This site on ribosome-binding factor A from Cytophagales asks a binder to cover a greasy patch of phenylalanine, leucine and isoleucine, satisfy the polar groups along a strand, and live beside a rim rich in lysine and arginine. The structures here are predicted, and every verdict on binding comes from scoring their interfaces, with nothing measured.

Target sequence: MESKRQRQVAKQIQKDLGEIFQREMKQVFDKAFVTITDVKTTPDLGIARVYLSFLLTKDKEGLLESIRENTKIIRNHLAARVRHQLRIVPELQFYLDDTAEYAQKIENLFAGIVIPPAPLEDEEE

Starting nanobody: QLQLVESGGGLVQAGGSMRLSCAASRNYRIYLAGWHRQAPGKQRELVAKILGDITSYADSVKGRFTISRDNTKNTVYLQMNSLKVEDTAVYYCAALFSFDPDVYWGQGTQVTVSS

This is the structural model for those sequences.
Amino acid sequence: MESKRQRQVAKQIQKDLGEIFQREMKQVFDKAFVTITDVKTTPDLGIARVYLSFLLTKDKEGLLESIRENTKIIRNHLAARVRHQLRIVPELQFYLDDTAEYAQKIENLFAGIVIPPAPLEDEEE
Amino acid sequence: QLQLVESGGGLVQAGGSMRLSCAASRNYRIYLAGWHRQAPGKQRELVAKILGDITSYADSVKGRFTISRDNTKNTVYLQMNSLKVEDTAVYYCAALFSFDPDVYWGQGTQVTVSS
């Protein structure tokens, strides 16, 4: 069970990383969009595991690798935002957390295609 | 606490113009947003999308509608020109933020185009 402190830190990291992605990393995403679905910390708050959904793209693994290649830069931005709240900024680990249903829902809303009640190419029942 | 607040709808004559606004509460910046519309008896459809500086439009509104963001990027606009009776609908803004997987929706604003 996560502690109150872990939940607090995880929510702060989720919010700050979301802003970092939108402000500092948008050139990495080109025509794609990233959203953070969850953040989980270790009990000692030394590691934050960050779960990502990549939207409006088919190259999810390439974007994940690009984020991982930029982990140091991302962590430096995070450190600047949380320095008054955390003594030690956690190490960041990034994972893909993407369901076909969620990704399809978002693509239907923002892809600009109007398709009468039929699902897109990833049909499931 | 995060809310999208729409404004700008109303009654306008065909050929006229109207601008809709959608503002995120608490100065949250909007990077991915869309304007949807739903006419009576029809399905809701996306008419315009903005992602950063990249825009796209449904064929039915290309050349007439323009989506944009203000300087602070917490407000998204839909400029609607050369309005037609078939543009009559409730218009909704939707946005997605990198810190939250949930889609946020405005309350909807009625646009009525009279002949």
């Amino acid at each position: 069970m996560e502690s109150k402190r872990q939940r607090q830190v995880a929510k702060q990291i989720q919010k700050d990383l979301g802003e970092i992605f939108q402000r500092e990393m948008k050139q990495v995403f080109d025509k794609a969009f990233v959203t953070i679905t969850d953040v989980k910390t270790t009990p000692d708050l030394g590691i934050a595991r960050v779960y990502l959904s990549f939207l409006l793209t088919k190259d999810k693994e390439g974007l994940l690798e690009s984020i991982r290649e930029n982990t140091k830069i991302i962590r430096n931005h995070l450190a600047a935002r949380v320095r008054h709240q955390l003594r030690i900024v956690p190490e960041l680990q990034f994972y893909l957390d993407d369901t076909a249903e969620y990704a399809q829902k978002i693509e239907n809303l923002f892809a600009g295609i109007v398709i009468p009640p039929a699902p897109l190419e990833d049909e499931e029942e | 606490q995060l809310q999208l607040v729409e404004s700008g709808g109303g009654l306008v004559q065909a050929g006229g113009s109207m601008r809709l606004s959608c503002a995120a509460s608490r100065n949250y910046r909007i990077y991915l947003a869309g304007w949807h519309r739903q006419a009576p008896g029809k399905q809701r459809e996306l008419v315009a999308k903005i992602l950063g500086d990249i825009t796209s439009y449904a064929d039915s509104v290309k050349g007439r509608f323009t989506i944009s963001r203000d300087n602070t990027k917490n407000t998204v606009y839909l400029q609607m020109n050369s309005l037609k009776v078939e543009d009559t609908a409730v218009y909704y803004c939707a946005a997605l933020f990198s810190f939250d997987p949930d889609v946020y929706w405005g309350q909807g604003t009625q646009v009525t185009v009279s002949s």

Numbering runs sequentially along each chain and follows no antibody scheme. At the start, binder Leu32, Leu46, Leu51 and Leu96 cover the patch around target Phe33 and Phe110. CDR3 lies along the target strand at Val34 to Ile36, while CDR1 faces the helix carrying target Gln22 and Arg23. Every swap is in the binder, and each variant is built on and compared with the incumbent, the best design so far.

## Variant 1: Ser98Gln

Ser98Gln, in CDR3, sharply reduces predicted binding. The serine sits against target Gly18 and Gln22 and hydrogen bonds to Gln22 and the Val34 backbone, while its main chain pairs with target Ile36. With glutamine, no reliable complex emerges. The longer side chain probably cannot fit where the chains approach so closely.

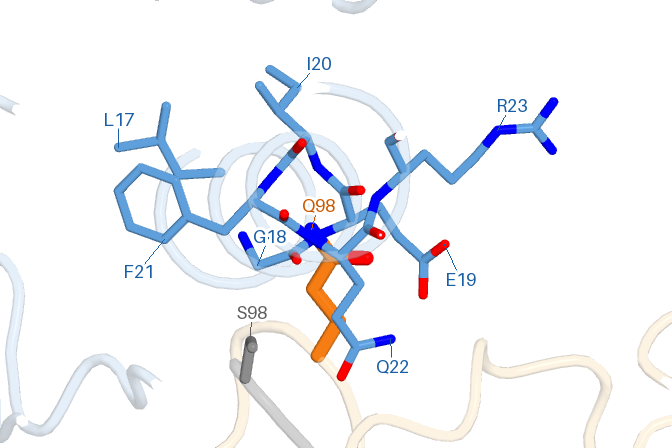
Ser98Gln overlaid on the earlier pose near target Gly18 and Gln22, with the old side chain gray, the new one orange and target residues blue. In every panel, a dashed line is a polar contact in that particular model; the text goes by what most predictions agree on, which may be fewer bonds.

## Variant 2: Ala95Thr

Ala95Thr scores far below the incumbent. This CDR3 alanine only grazes target Phe110, and threonine finds no consistent partner. Elsewhere, binder Tyr28 loses its hydrogen bond to target Lys15, His36 leaves target Leu109, and Tyr31 shifts from target Gln22 to Phe33. A branched residue at the loop's base may alter how the whole nanobody sits.

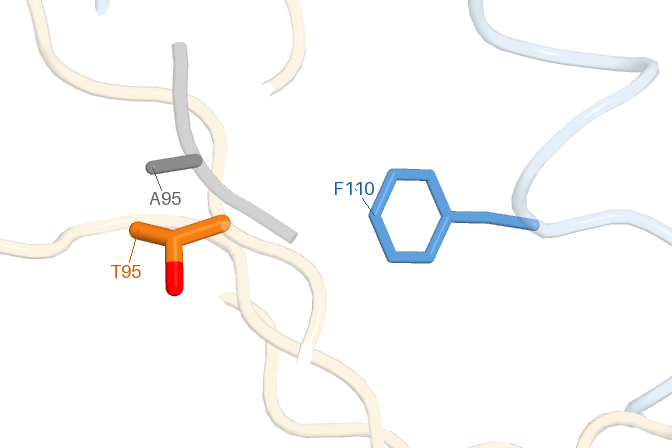
Ala95Thr beside target Phe110.

## Variant 3: Leu51Phe and Ala95Pro

With Leu51Phe in CDR2 and Ala95Pro in CDR3, predicted binding is greatly reduced. Leu51 normally rests on target Lys31, Ala32 and Phe33, but this variant cannot be placed with confidence. The ring could crowd that surface, or proline could distort CDR3.

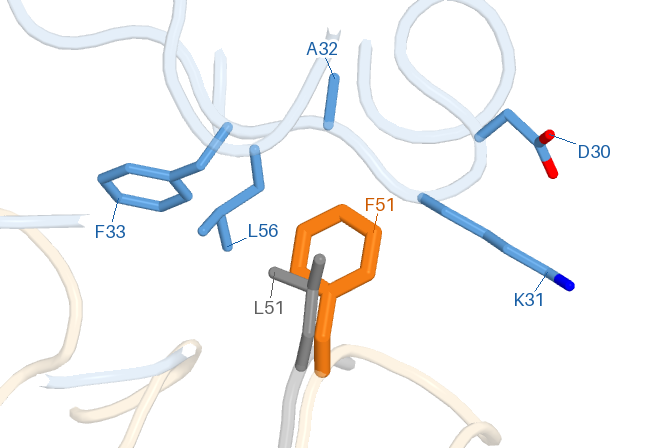
Leu51Phe overlaid on the earlier pose near target Lys31, Ala32 and Phe33.

## Variant 4: Gly34Arg and Leu96Thr

Gly34Arg in CDR1 plus Leu96Thr in CDR3 falls far below the incumbent. Gly34 just reaches target Phe110, and Leu96 nestles among target Phe33, Ile106 and Phe110. The variant has no dependable binding geometry. Both swaps bring polarity to a hydrophobic patch, and either could be responsible.

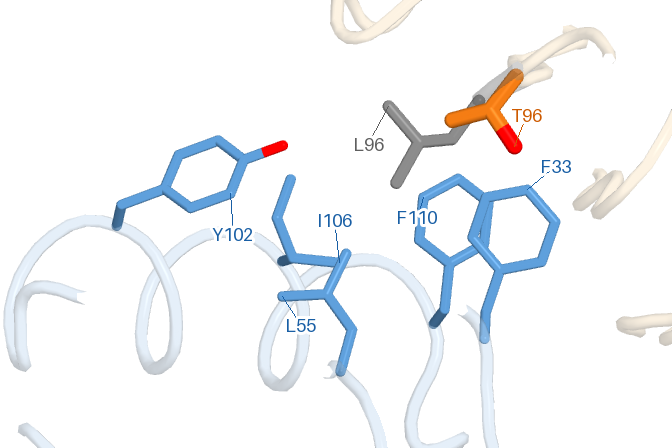
Leu96Thr overlaid on the earlier pose among target Phe33, Ile106 and Phe110.

## Variant 5: Lys49Met and Ile54Asp

Lys49Met and Ile54Asp, both in CDR2, improve predicted binding, and both carry forward in the new incumbent. Methionine lies against target Phe110 as lysine did, but brings no charge to the hydrophobic patch. Aspartate turns a nonpolar contact with target Lys31 into a salt bridge, and binder Val103 also gains contact with target Phe110. Both swaps make chemical sense, though this comparison cannot divide the credit.

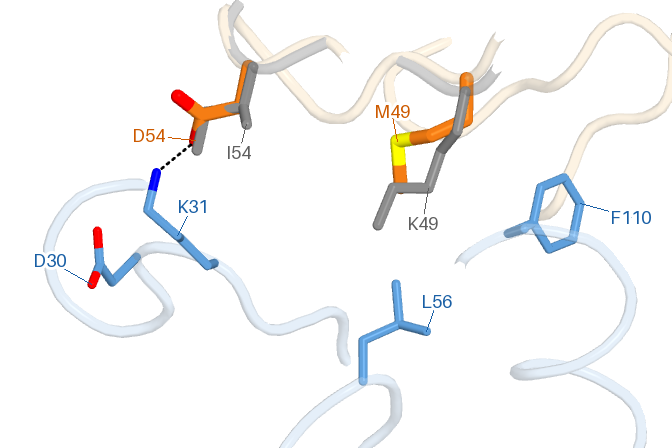
Lys49Met and Ile54Asp with target Phe110 and Lys31.

## Variant 6: Ser98Gln

On the new background, Ser98Gln again scores far below the incumbent. Serine's hydrogen bonds to target Gln22 and the strand give way to an uncertain placement. The CDR2 changes evidently do not compensate.

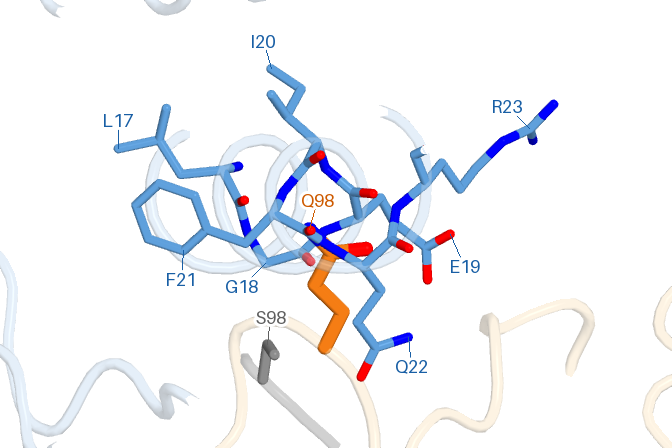
Ser98Gln overlaid on the earlier pose near target Gly18, Phe21 and Gln22.

## Variant 7: Asp54Thr

Asp54Thr leaves predicted binding essentially unchanged, so Asp54 stays. Threonine gives up the salt bridge and only brushes target Lys31. The bridge therefore seems to contribute little, as is common for ion pairs near solvent. The earlier gain may owe more to Met49, or to removing Ile54.

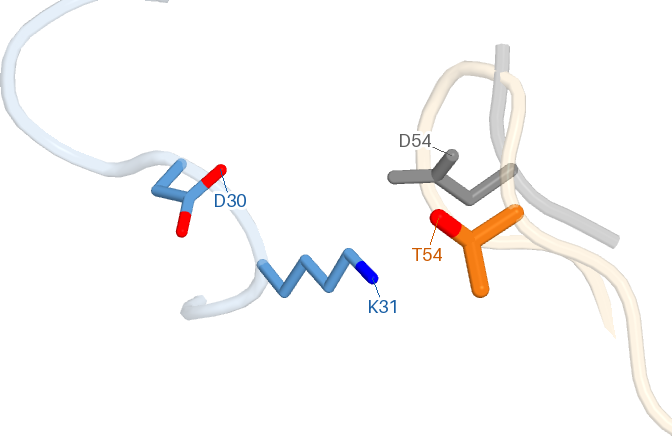
Asp54Thr beside target Asp30 and Lys31.

## Variant 8: Leu51Asn and Leu96Val

Leu51Asn with Leu96Val brings a large reduction in predicted binding. Both leucines touch target Phe33, and without them no convincing complex forms in the model. Asparagine is polar and valine has a shorter reach, so poorer coverage of the patch is a plausible cause.

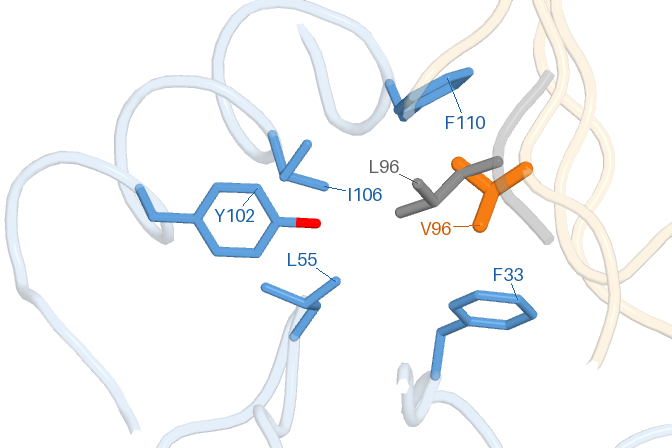
Leu96Val overlaid on the earlier pose among target Phe33, Ile106 and Phe110.

## Variant 9: Phe97Val and Val103Ile

The CDR3 pair Phe97Val and Val103Ile scores far below the incumbent. Phe97 hydrogen bonds through its backbone to target Thr35, while Val103 meets target Leu109 and Phe110. The variant's contacts are too uncertain to read. The phenyl ring may support the loop's shape, or isoleucine may crowd the target helix.

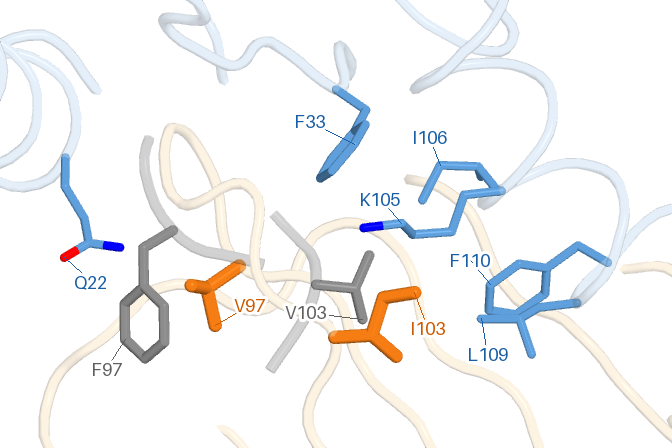
Phe97Val and Val103Ile with target Phe33, Leu109 and Phe110.

## Variant 10: Leu96Trp

Leu96Trp strongly reduces predicted binding. Leucine fits between target Phe33, Ile106 and Phe110, whereas tryptophan leaves the nanobody without a trustworthy position. This isolated swap suggests that hydrophobicity is not enough here, and that the indole is too large.

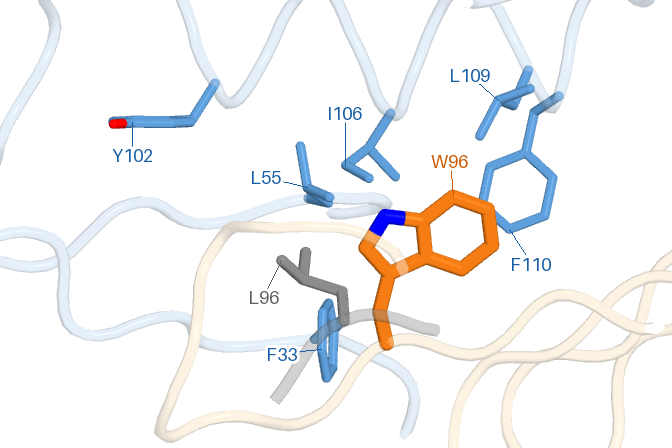
Leu96Trp among target Phe33, Ile106 and Phe110.

## Variant 11: Arg29Leu and Val103Gly

Combining Arg29Leu in CDR1 with Val103Gly puts the design far below the incumbent. Leucine keeps the backbone hydrogen bond to target Gln22, lies against Gln22 and Arg23, and removes a positive charge beside that arginine. Glycine, however, loses target Phe110 and scarcely reaches Leu109. Binder Phe97 and Ser98 also lose their backbone bonds to target Thr35, and Leu32 leaves target Leu56. The missing valine looks the likelier cause, but it is not tested alone.

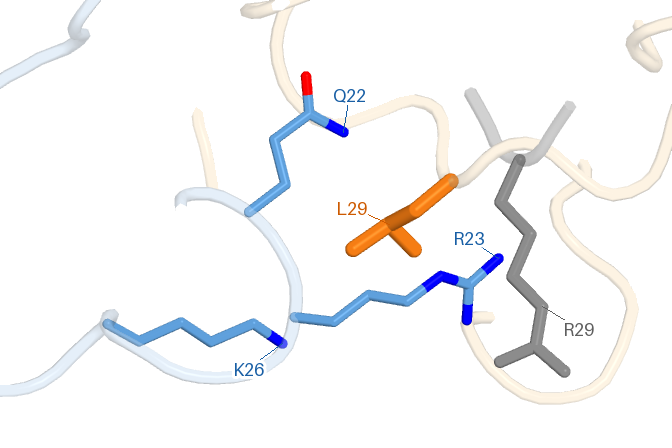
Arg29Leu beside target Gln22, Arg23 and Lys26.

## Variant 12: Met49Tyr and Ser98Val

After Met49Tyr and Ser98Val, predicted binding is much reduced. The incumbent has Met49 on target Phe110 and Ser98 tight against target Gly18, while the variant finds no clear docking arrangement. Valine lacks serine's hydroxyl and adds bulk, though tyrosine could also be a poor fit.

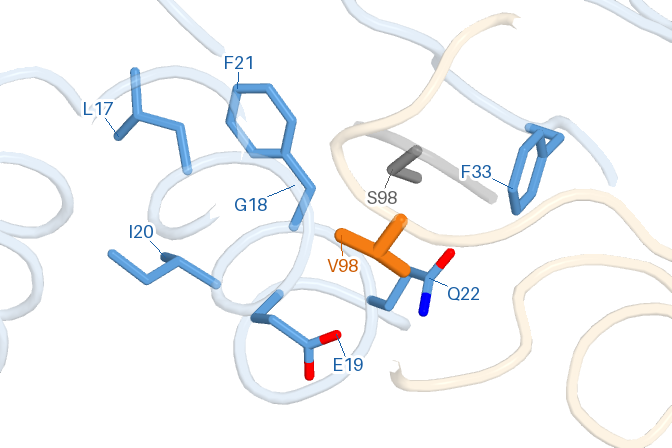
Ser98Val overlaid on the earlier pose near target Gly18 and Gln22.

## Variant 13: Leu32Ile and Met49Lys

Leu32Ile in CDR1, together with the reversion Met49Lys, scores far below the incumbent. Isoleucine keeps target Phe33 and Phe110 but loses Leu56. Lysine still touches target Phe110 and adds a hydrogen bond to its backbone. Meanwhile, binder Tyr31 leaves target Gln22, and Phe97 and Ser98 lose their backbone bonds to target Thr35. Altered branching, the restored charge or both may outweigh the new bond.

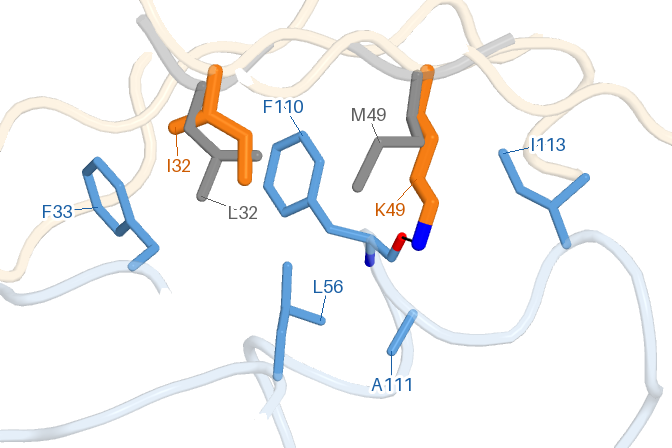
Leu32Ile and Met49Lys with target Phe33, Leu56 and Phe110.

## Variant 14: Arg29Gly and Phe97Val

Arg29Gly plus Phe97Val reduces predicted binding severely. Arg29 contacts target Gln22 and Arg23, and the Phe97 backbone bonds to target Thr35, but the variant has no credible placement. Glycine may loosen CDR1. Phe97Val has now appeared in two poor variants, which is suggestive without isolating it.

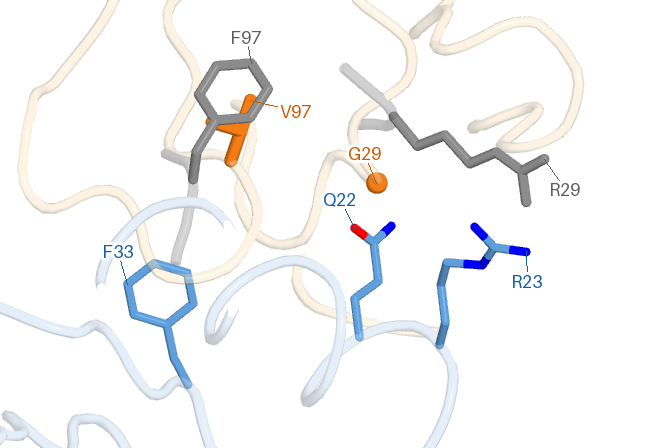
Arg29Gly and Phe97Val with target Gln22, Arg23 and Phe33.

## Variant 15: Tyr28Arg and Asp100Asn

Tyr28Arg in CDR1 and Asp100Asn in CDR3 land far below the incumbent. Tyr28 leans on target Lys15, and the Asp100 backbone bonds to target Thr35. The new residues cannot be located reliably at the interface. Both swaps make the binder more positive, which plausibly suits this basic rim poorly.

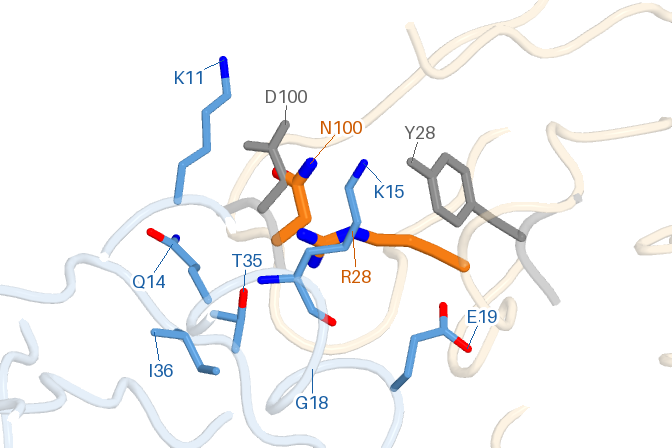
Tyr28Arg and Asp100Asn overlaid on the earlier pose near target Lys15 and Thr35.

## Variant 16: Leu51Ile and Ser98Gln

With Leu51Ile and Ser98Gln, predicted binding is again heavily reduced. Leu51 had covered target Lys31 to Phe33 and Ser98 had bonded to the strand, but the complex is now poorly defined. Ser98Gln does comparable damage alone, so this says little about isoleucine.

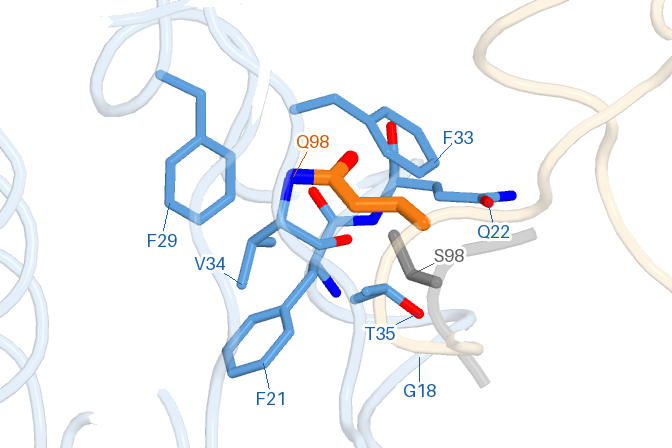
Ser98Gln overlaid on the earlier pose near target Gln22, Val34 and Thr35.

## Variant 17: Tyr31Phe

Tyr31Phe, in CDR1, scores far below the incumbent. Tyrosine rests against target Gln22, and removing only its hydroxyl leaves the docking unresolved. No hydrogen bond from that hydroxyl to the target is seen, so the contacts do not explain the loss.

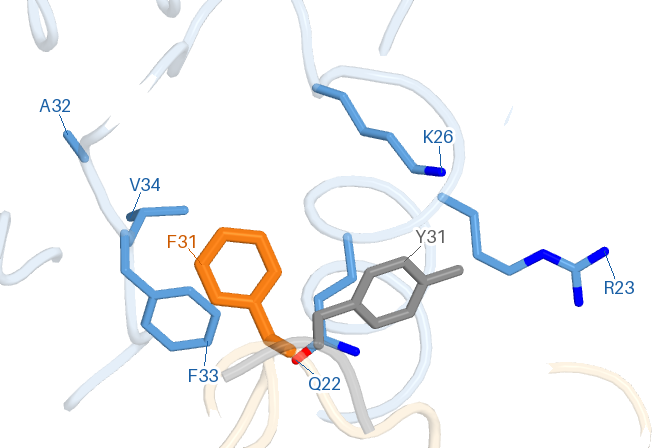
Tyr31Phe overlaid on the earlier pose near target Gln22, Lys26 and Phe33.

## Variant 18: Leu51Phe and Pro101Tyr

Leu51Phe with Pro101Tyr reduces predicted binding by a wide margin. In CDR3, Pro101 touches target Thr37 and Tyr102 and makes a backbone hydrogen bond to the latter. The variant yields no reliable arrangement. Losing proline may relax the loop, or the ring at binder position 51 may crowd target Phe33.

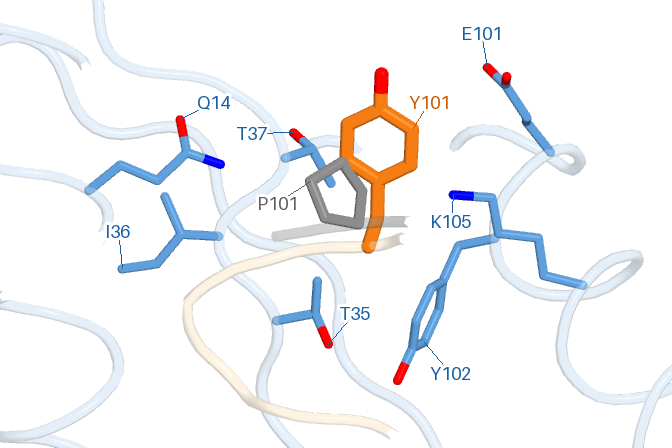
Pro101Tyr near target Thr37 and Tyr102.

## Variant 19: Arg29Tyr

Arg29Tyr scores above the incumbent and is carried forward. Tyrosine keeps the backbone hydrogen bond to target Gln22 and lies against both Gln22 and Arg23, without arginine's like charge. Binder Asn27 gains a backbone bond to target Arg23, Tyr31 reaches target Phe33, and Leu46 reaches target Ile113. Predicted binding improves even though binder Phe97, Ser98 and Asp100 lose their backbone bonds to target Thr35.

Relieving repulsion while keeping a broad contact surface is a reasonable explanation. Leucine and glycine also removed the charge, but each came with another swap that may have masked any benefit.

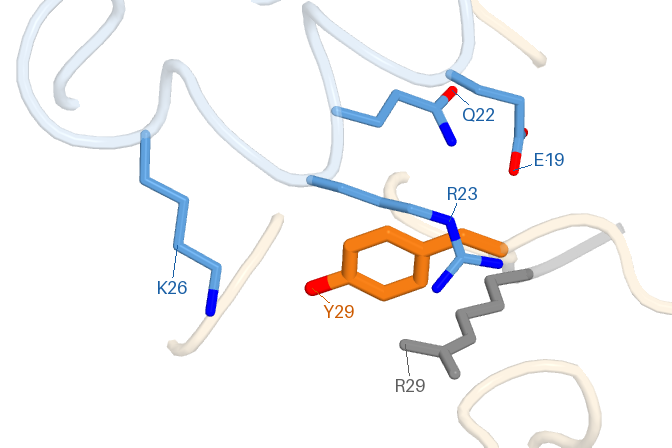
Arg29Tyr beside target Gln22, Arg23 and Lys26.

## What this target wants

The best design overall carries Arg29Tyr, Lys49Met and Ile54Asp. It scores above the start, and its interface is predicted with confidence.

Final nanobody: QLQLVESGGGLVQAGGSMRLSCAASRNYYIYLAGWHRQAPGKQRELVAMILGDDTSYADSVKGRFTISRDNTKNTVYLQMNSLKVEDTAVYYCAALFSFDPDVYWGQGTQVTVSS

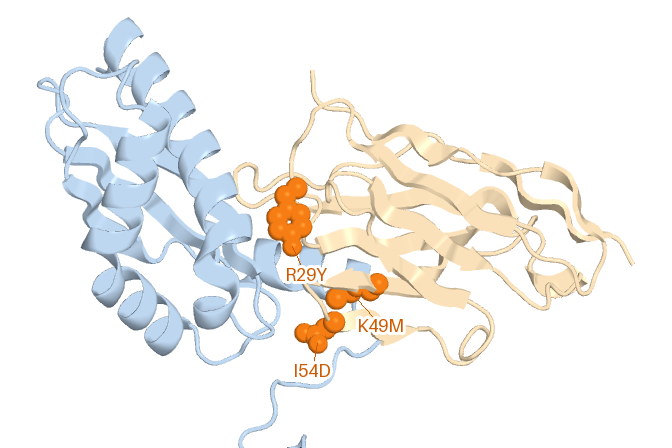
The final complex, with the target pale blue, the binder pale orange and side chains that differ from the start as orange spheres.

The predictions favor closely fitting, uncharged side chains over the hydrophobic patch. Binder Leu32, Leu46, Met49, Leu51 and Leu96 cover the region of target Phe33, Ile106 and Phe110, while Val103 and Trp105 cover target Leu109. Tryptophan at 96 is disfavored. Polar or smaller replacements around the patch also fare badly, though that evidence comes from paired swaps.

Between the target's helix and strand, the models favor a small hydrogen-bonding residue, binder Ser98, and consistently reject glutamine. They also favor keeping binder Ala95 and Tyr31, where even modest swaps are costly, and more tentatively Phe97 and Pro101.

At the basic rim, they favor neutral or acidic partners. Binder Tyr29 lies against target Arg23, and Asp53 and Asp54 pair with target Lys26 and Lys31 respectively, although threonine serves about as well at 54. For better predicted binding, avoid positive charge facing target Arg23 and extra bulk in the tightly fitted part of CDR3.